Target, an HTH marR-type domain-containing protein from Verrucomicrobiota: MKHPNAQPGPHYQALIQLLRTAEALWNASRTFFARWDLSPSQFNLLNLLTDHPDGRTQTDLSRELITHRSNVTGLVDRLEQRGLVARCDVDNDRRAYRVVLTPAGATLLRQILPHYYRAAEQAWGDVSPKRAAQIVADLTTVTEAAARLAEQPLPKDK

Starting binder, a 67-residue minibinder: QSFYSGYVRAAKLAMKYQAEADSGKISDEEVSRLRKEAVEAVQSVVKEFPNKKGSALQALKRFLAEN

Predicted complex (target, then binder):
Amino acid sequence: MKHPNAQPGPHYQALIQLLRTAEALWNASRTFFARWDLSPSQFNLLNLLTDHPDGRTQTDLSRELITHRSNVTGLVDRLEQRGLVARCDVDNDRRAYRVVLTPAGATLLRQILPHYYRAAEQAWGDVSPKRAAQIVADLTTVTEAAARLAEQPLPKDK
Amino acid sequence: QSFYSGYVRAAKLAMKYQAEADSGKISDEEVSRLRKEAVEAVQSVVKEFPNKKGSALQALKRFLAEN
């Protein structure tokens, strides 16, 4: 159904291009991370543990990953089976554990990250660091607005 | 110390040892000193919390045994 005077504008074009770009990058990342026998989601989880020797909860990881919460448990199980992460119990809180990076996981990240940063530079080559930072800020604004939209009831136009 | 805080301290020391040993930029004496510090930290956690089992502490123990 089309509104008579509605036309696609720059915001609609940006939305569509963002979705296309995300799909393209995800597809490229599958091939890229396969070199180390990792899925993109497995790599993202390992990377989120960088600089967190105290570990992170499953809730924190689920919030920051691009995947649904239930997928985090499976990712942790598979990474733990490979010895790349481990679960560490937190004293005096039997409901909680923290996922930590193992020395083997840290070694693997050190091998991957220089190649990953180089790939990112290639993908963003003509986009200046200043413009990339502005893109992050603008996309963060859109992410927050999307979360608010998801909480709104659908229109009752039936 | 709690088990969690002891583990975190031991993990930091083990990972510092790992990073410096892999760099090849420090002396054998400095590498040995870092390893000893990491081993002592892990042994302290094991001694204080002998009934604590889990993959996190086991991964540190395994790494130090192999290196």

The site on the target takes in strand residues V85 to D89, R98, V100 and L101, loop residues such as P53, D54, V90, D91 and T102, and helical residues including E80, P103, T107 and R110. The binder meets it mainly with helices 1 and 3. All structures and binding effects described here are predictions, and none has been measured.

Each step mutates the parent, meaning the best design so far, and is compared with it.

## Step 1: Y4W

What happens when Y4, in binder helix 1, becomes tryptophan?

The predicted effect is strongly negative. In the parent, Y4 lies against target D54, V90 and R98, hydrogen bonding to R98 and the backbone of D54. With tryptophan, the binder cannot be placed reliably on the target, so there are no new contacts to compare. The larger ring system lacks a hydroxyl and may fit this partly polar spot poorly. The parent stays.

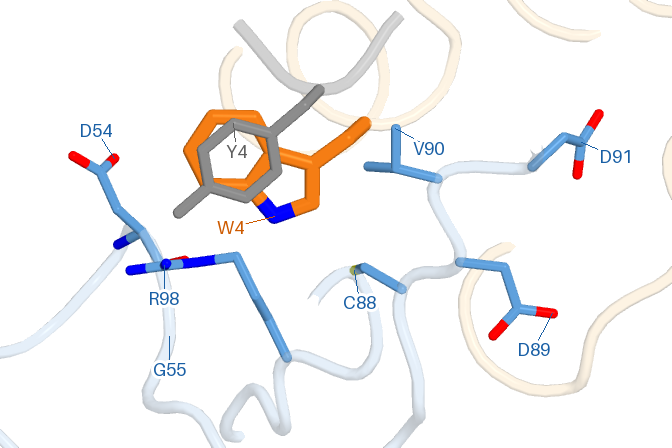
Y4W with target D54, V90 and R98; close-ups show the old side chain in gray, the new in orange and target residues in blue. These views use one predicted model apiece and draw its polar contacts as dashes; the description keeps to bonds found in a majority of the models.

## Step 2: D22E

How does the design respond to D22E, which lengthens an acidic side chain in helix 1?

The predicted effect is positive. Binder D22 forms a salt bridge with target R110, and E22 keeps it while also packing against that arginine. The extra methylene probably lets the carboxylate reach its partner more comfortably, and glutamate generally suits a helix better than aspartate. D22E is carried forward.

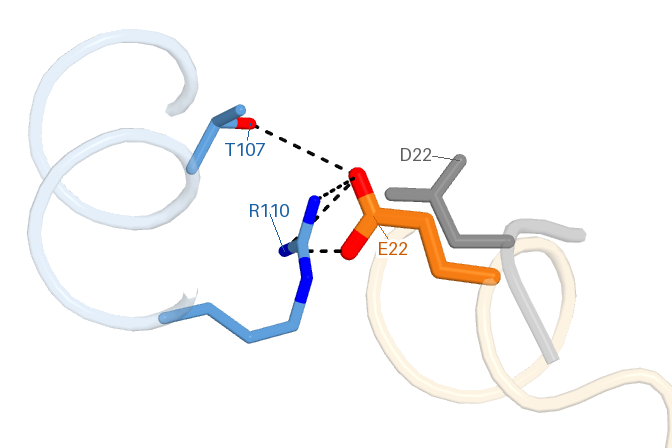
D22E beside target T107 and R110.

## Step 3: S2V+K52R

What follows from changing two binder loop residues at once with S2V+K52R?

Together they have a negative predicted effect. Binder S2 hydrogen bonds to target D91, whereas valine has no hydroxyl and makes no lasting contact. K52 only grazes target D91, and R52 is similarly tentative near target D89, D91 and N92. Binder Y4 adds packing on target C88. The lost hydrogen bond is a plausible cost, but neither mutation is tested alone. The pair is dropped.

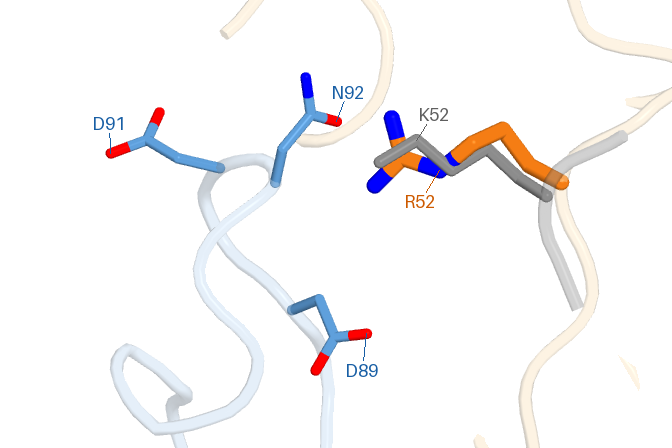
K52R near target D89, D91 and N92.

## Step 4: Y4M+Q18I

How does helix 1 fare with the aliphatic side chains of Y4M+Q18I?

The predicted effect is negative. Binder M4 packs on target D54 and C88, but loses the tyrosine's hydrogen bonds and its packing on V90 and R98. Binder Q18 rests on target P103 and hydrogen bonds to its backbone and to T107, while I18 merely brushes target T107 and R110.

Elsewhere, binder V8 and M15 gain packing on target P53 and A106, binder A56 forms a backbone hydrogen bond with target R87, and binder A59 leaves target T102. Both mutations remove polar groups, so either could be responsible. Neither is kept.

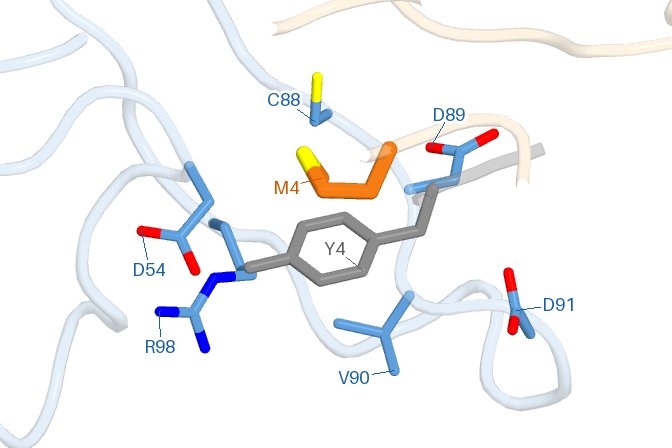
Y4M among target D54, C88, V90 and R98.

## Step 5: Y4H

What does a smaller, polar ring do at the same spot in Y4H?

Here the predicted effect is negative. Binder H4 retains packing on target D54 and the main-chain hydrogen bond to target D91 that Y4 makes in this parent. It gives up V90, R98 and the bond to the D54 backbone, probably because histidine has less reach. Taken with tryptophan and methionine, this suggests that the spot favors tyrosine's particular combination of length, ring and hydroxyl. Y4 remains.

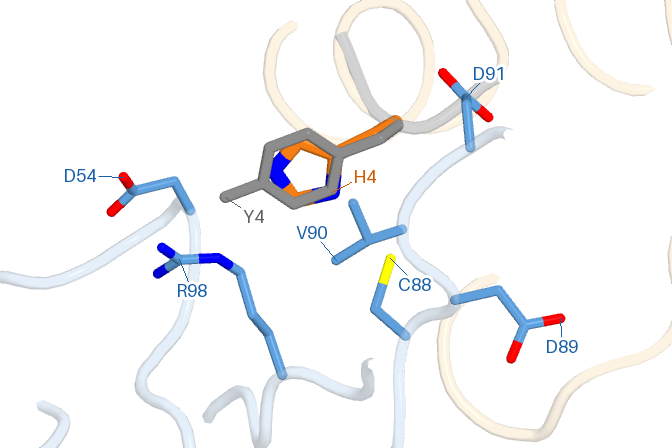
Y4H with target D54, V90, D91 and R98.

## Step 6: Q18L

What is the result of Q18L, which puts leucine opposite the target helix that carries T107?

The mutation has a negative predicted effect. Binder L18 still packs on target P103, but its side chain cannot hydrogen bond to the P103 backbone or to T107. New packing of binder Y4 on target C88 and binder M15 on target A106 does not compensate. Since leucine is close to glutamine in size, the missing amide is the likely cause. The parent is unchanged.

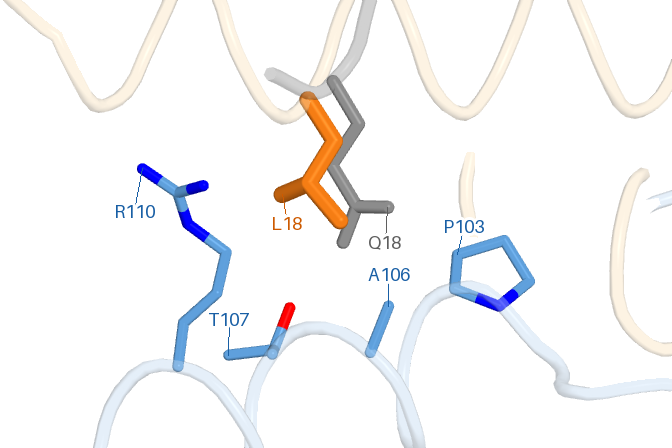
Q18L facing target P103, A106, T107 and R110.

## Step 7: Y7L

How does the design fare when Y7, in binder helix 1, becomes leucine?

The predicted effect is large and negative. Binder Y7 covers C88 and V100 on the target's strands, and with leucine no dependable bound arrangement emerges. Leucine is hydrophobic too, but it is shorter and branched, so it may fail to span the surface that the flat ring covers. Y7 stays.

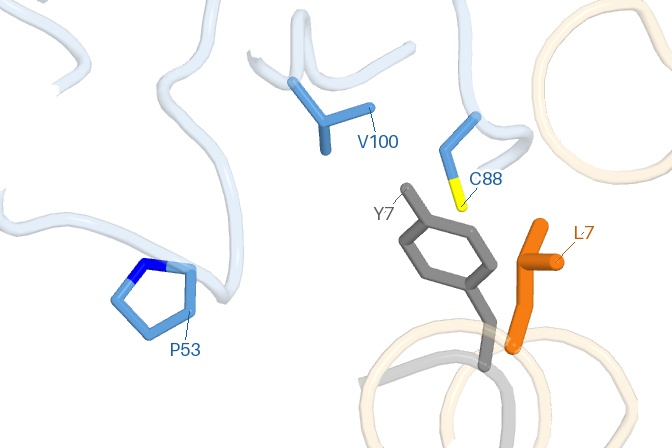
Y7L near target P53, C88 and V100.

## Step 8: Q18Y

What about Q18Y, which offers target P103 and T107 an aromatic ring with a hydroxyl?

The predicted effect is sharply negative, and the binder's position on the target becomes uncertain. Tyrosine can hydrogen bond, but its hydroxyl sits at the end of a rigid ring. It probably cannot fit where the slim, flexible glutamine meets target P103 and T107. The mutation is discarded.

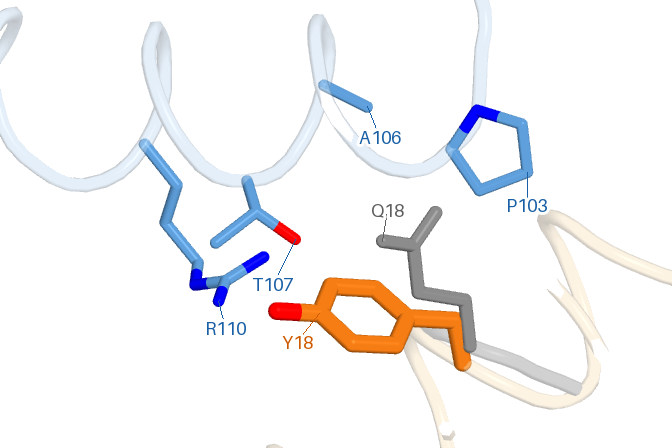
Q18Y laid onto the parent's pose, with target P103, A106, T107 and R110.

## Step 9: S55A+A56I

What does S55A+A56I do to this stretch of binder helix 3?

The pair has a strongly negative predicted effect. In the parent, S55 hydrogen bonds to target E80 and the backbone of target R87, while A56 sits against target C88. The variant yields no trustworthy complex. Alanine removes the hydroxyl, and isoleucine adds branched bulk close to the target strand, but this step cannot separate those possible costs. Both are left behind.

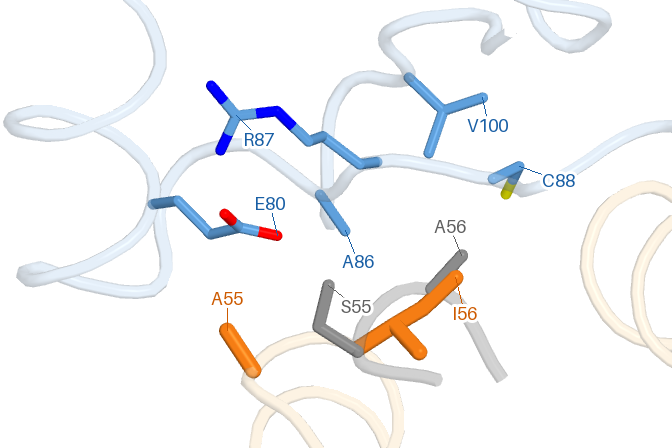
S55A+A56I with target E80, A86, R87, C88 and V100.

## Step 10: Q18D

With target R110 nearby, how does an acidic residue fare in Q18D?

Its predicted effect is strongly negative. Binder D18 keeps a hydrogen bond to target T107 and gains a salt bridge with R110, but loses all contact with target P103. Binder Y4 adds packing on target C88.

These contacts do not fully explain so large a setback. Aspartate is short, suits helices poorly and puts another negative charge near binder E22, which already pairs with target R110. Across the replacements tried, a neutral, flexible, polar side chain seems to fit best, and Q18 is retained.

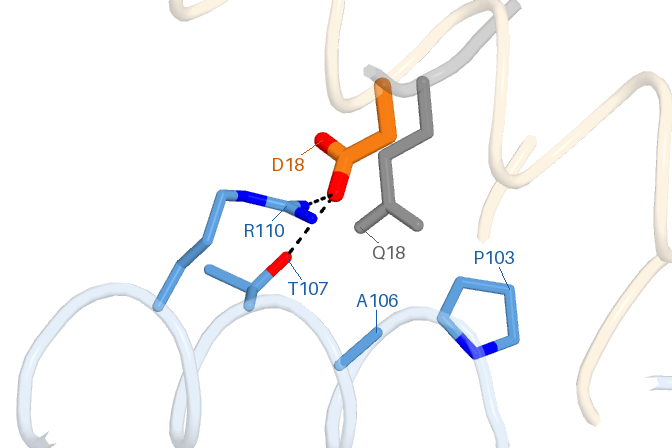
Q18D beside target P103, T107 and R110.

## Step 11: A56L

What happens when A56L alone enlarges the helix 3 residue facing target C88?

The predicted effect is negative by a wide margin. Binder L56 extends its packing to target A86 and R87, and binder Y4, A14 and M15 pick up target C88, P103 and A106, respectively. However, Y4 loses its hydrogen bond and packing with target R98, and binder Y7 comes off target C88.

The leucine appears to gain its contacts by disturbing the tyrosines. Crowding would also fit the isoleucine variant in step 9. A56 stays.

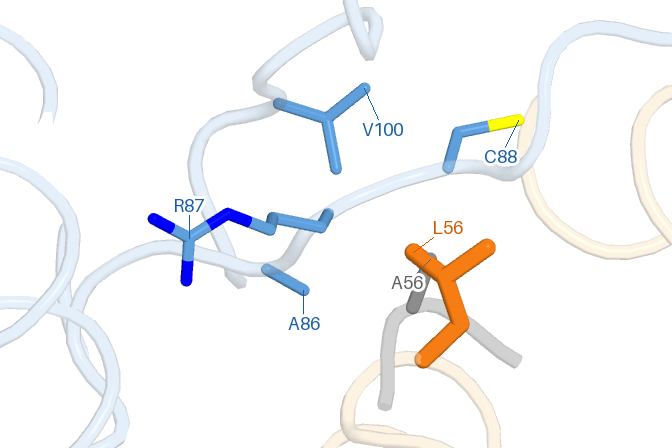
A56L against target A86, R87, C88 and V100.

## Step 12: F3V

How does F3V, near the start of binder helix 1, affect the design?

It has a large negative predicted effect. Binder F3 makes a main-chain hydrogen bond to target D91, whereas V3 packs on target C88 and D89. Binder Y4 gains target C88, binder Y7 bonds to the backbone of target L101, and binder K52 meets target D89. Meanwhile, binder K12 and A59 lose target P53 and T102.

This reshuffling does not clearly account for the outcome. The phenylalanine ring may support the binder's own fold, and valine is a weaker helix former. F3 is kept.

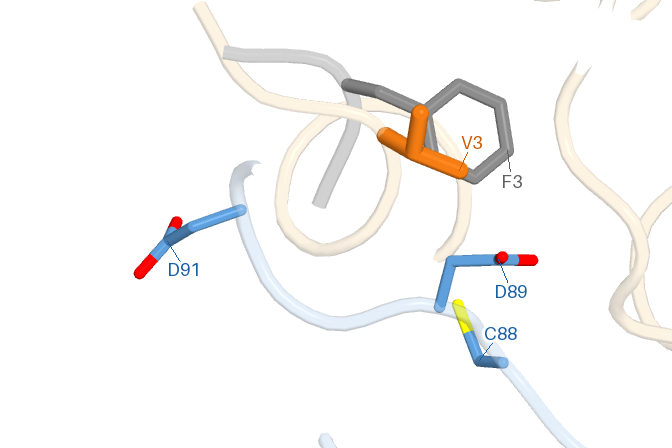
F3V near target C88, D89 and D91.

## Step 13: M15N+A38G

What comes of M15N+A38G, which pairs an interface mutation in helix 1 with one in helix 2?

The predicted effect is positive. In the parent, binder M15 packs on target T102 and P103, while the shorter, polar N15 only skims these residues, A106 and R110. Binder position 38 has no stable target contact before or after.

Around them, binder Y7 gains a hydrogen bond to the backbone of target L101, and binder V8 and A14 settle against target P53 and P103. Binder Y4 loses its hydrogen bond to target R98, and binder Q18 lets go of target P103.

Helix 1 may seat differently with less bulk at position 15. Still, the same new contacts appear separately in rejected variants, so they do not explain the gain, and neither mutation can be credited alone. Both are carried forward.

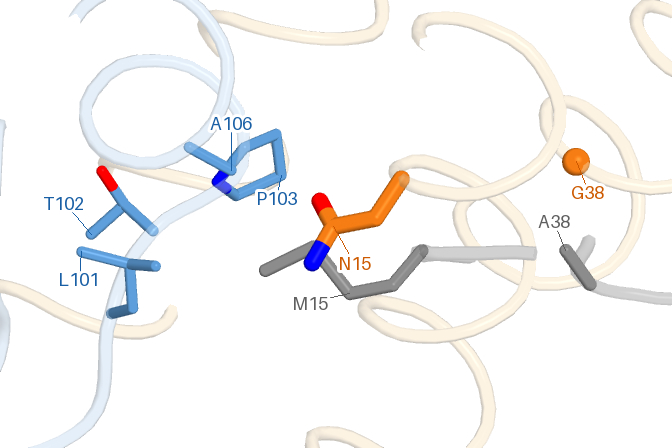
M15N+A38G, shown with target L101, T102, P103 and A106.

## Step 14: F63L

In this new parent, what does F63L do to helix 3?

The predicted effect is heavily negative. Binder F63 packs on target P103, and the leucine variant has no reliable placement on the target. Aromatic faces pack well against proline rings, an interaction that leucine probably cannot reproduce here. F63 remains.

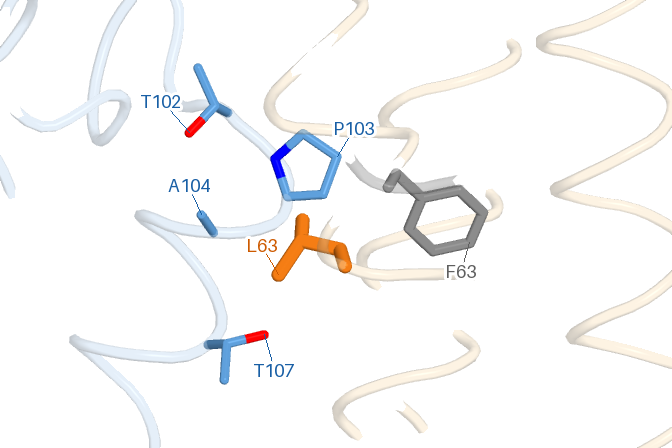
F63L laid onto the parent's pose, with target T102, P103, A104 and T107.

## Step 15: Y7L

How does Y7L fare now that the parent contains N15 and G38?

Again the predicted effect is strongly negative, with no credible bound arrangement. Binder Y7 now hydrogen bonds to the backbone of target L101 as well as covering C88 and V100. Leucine also fares badly in step 7, where the parent lacks that bond, so the ring's shape and reach probably matter in their own right. The parent stands.

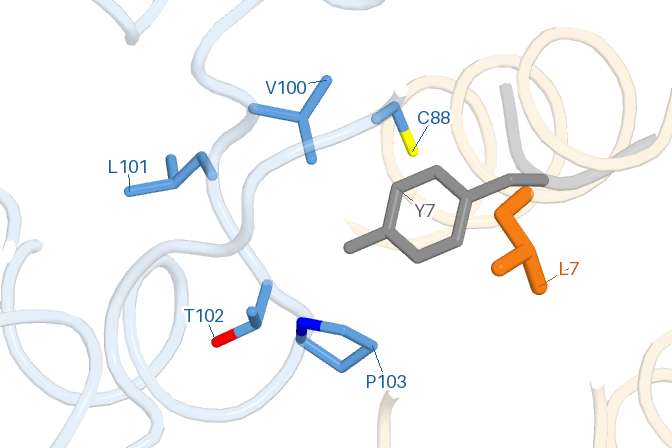
Y7L laid onto the parent's pose, with target C88, V100 and L101.

## Step 16: A21K+S44A

What is the outcome of A21K+S44A, in binder helices 1 and 2?

The pair's predicted effect is large and negative. Neither A21 nor S44 is in steady contact with the target, yet the variant cannot be positioned with confidence. Interface contacts offer no explanation. A disturbance of the binder's fold is possible, but cannot be assigned to either mutation. Neither is adopted.

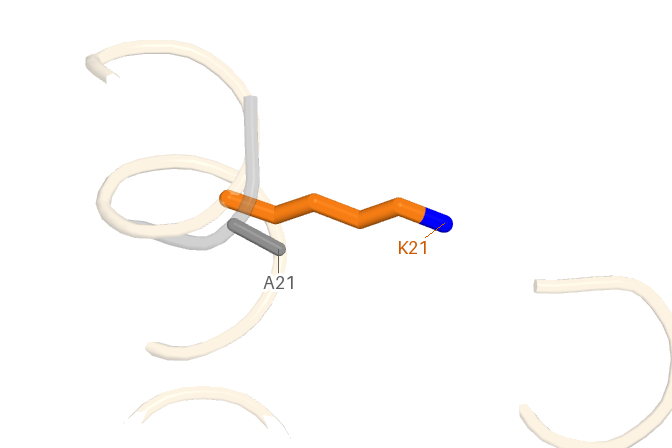
A21K laid onto the parent's pose, with no target residue close enough to be drawn.

## What the predictions favor

The best design comes from step 13 and carries M15N+D22E+A38G. Its interface is modelled with confidence, and it is predicted to be far better than the start.

Final binder: QSFYSGYVRAAKLANKYQAEAESGKISDEEVSRLRKEGVEAVQSVVKEFPNKKGSALQALKRFLAEN

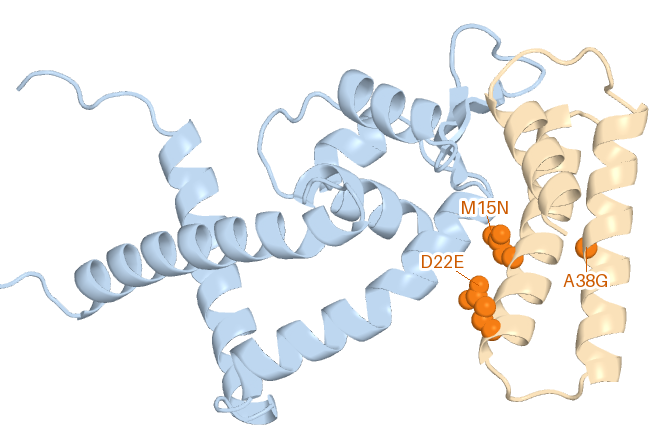
The whole final complex, with the target in pale blue, the binder in pale orange and side chains that differ from the start as orange spheres.

The predictions favor aromatic residues at three binder positions. Y4 packs among target D54, C88, V90 and R98 and bonds to the D54 backbone. Y7 covers target C88 and V100 and bonds to the L101 backbone, while F63 rests on target P103.

Opposite target T107 and R110, they favor a neutral amide at binder position 18 and glutamate over aspartate at 22. Binder position 56 does best small. The serines at 2 and 55, which bond to target D91 and to target E80 and the R87 backbone, are worth keeping, though each is changed only within a pair. Likewise, N15 and G38 are supported only together.

The changes to avoid are replacing F3 or the interface aromatics with aliphatic residues, swapping Y4 for another ring, adding bulk at binder position 56, and making position 18 hydrophobic, aromatic or acidic. Extra packing or a new salt bridge is not enough to improve predicted binding when it displaces contacts that already fit.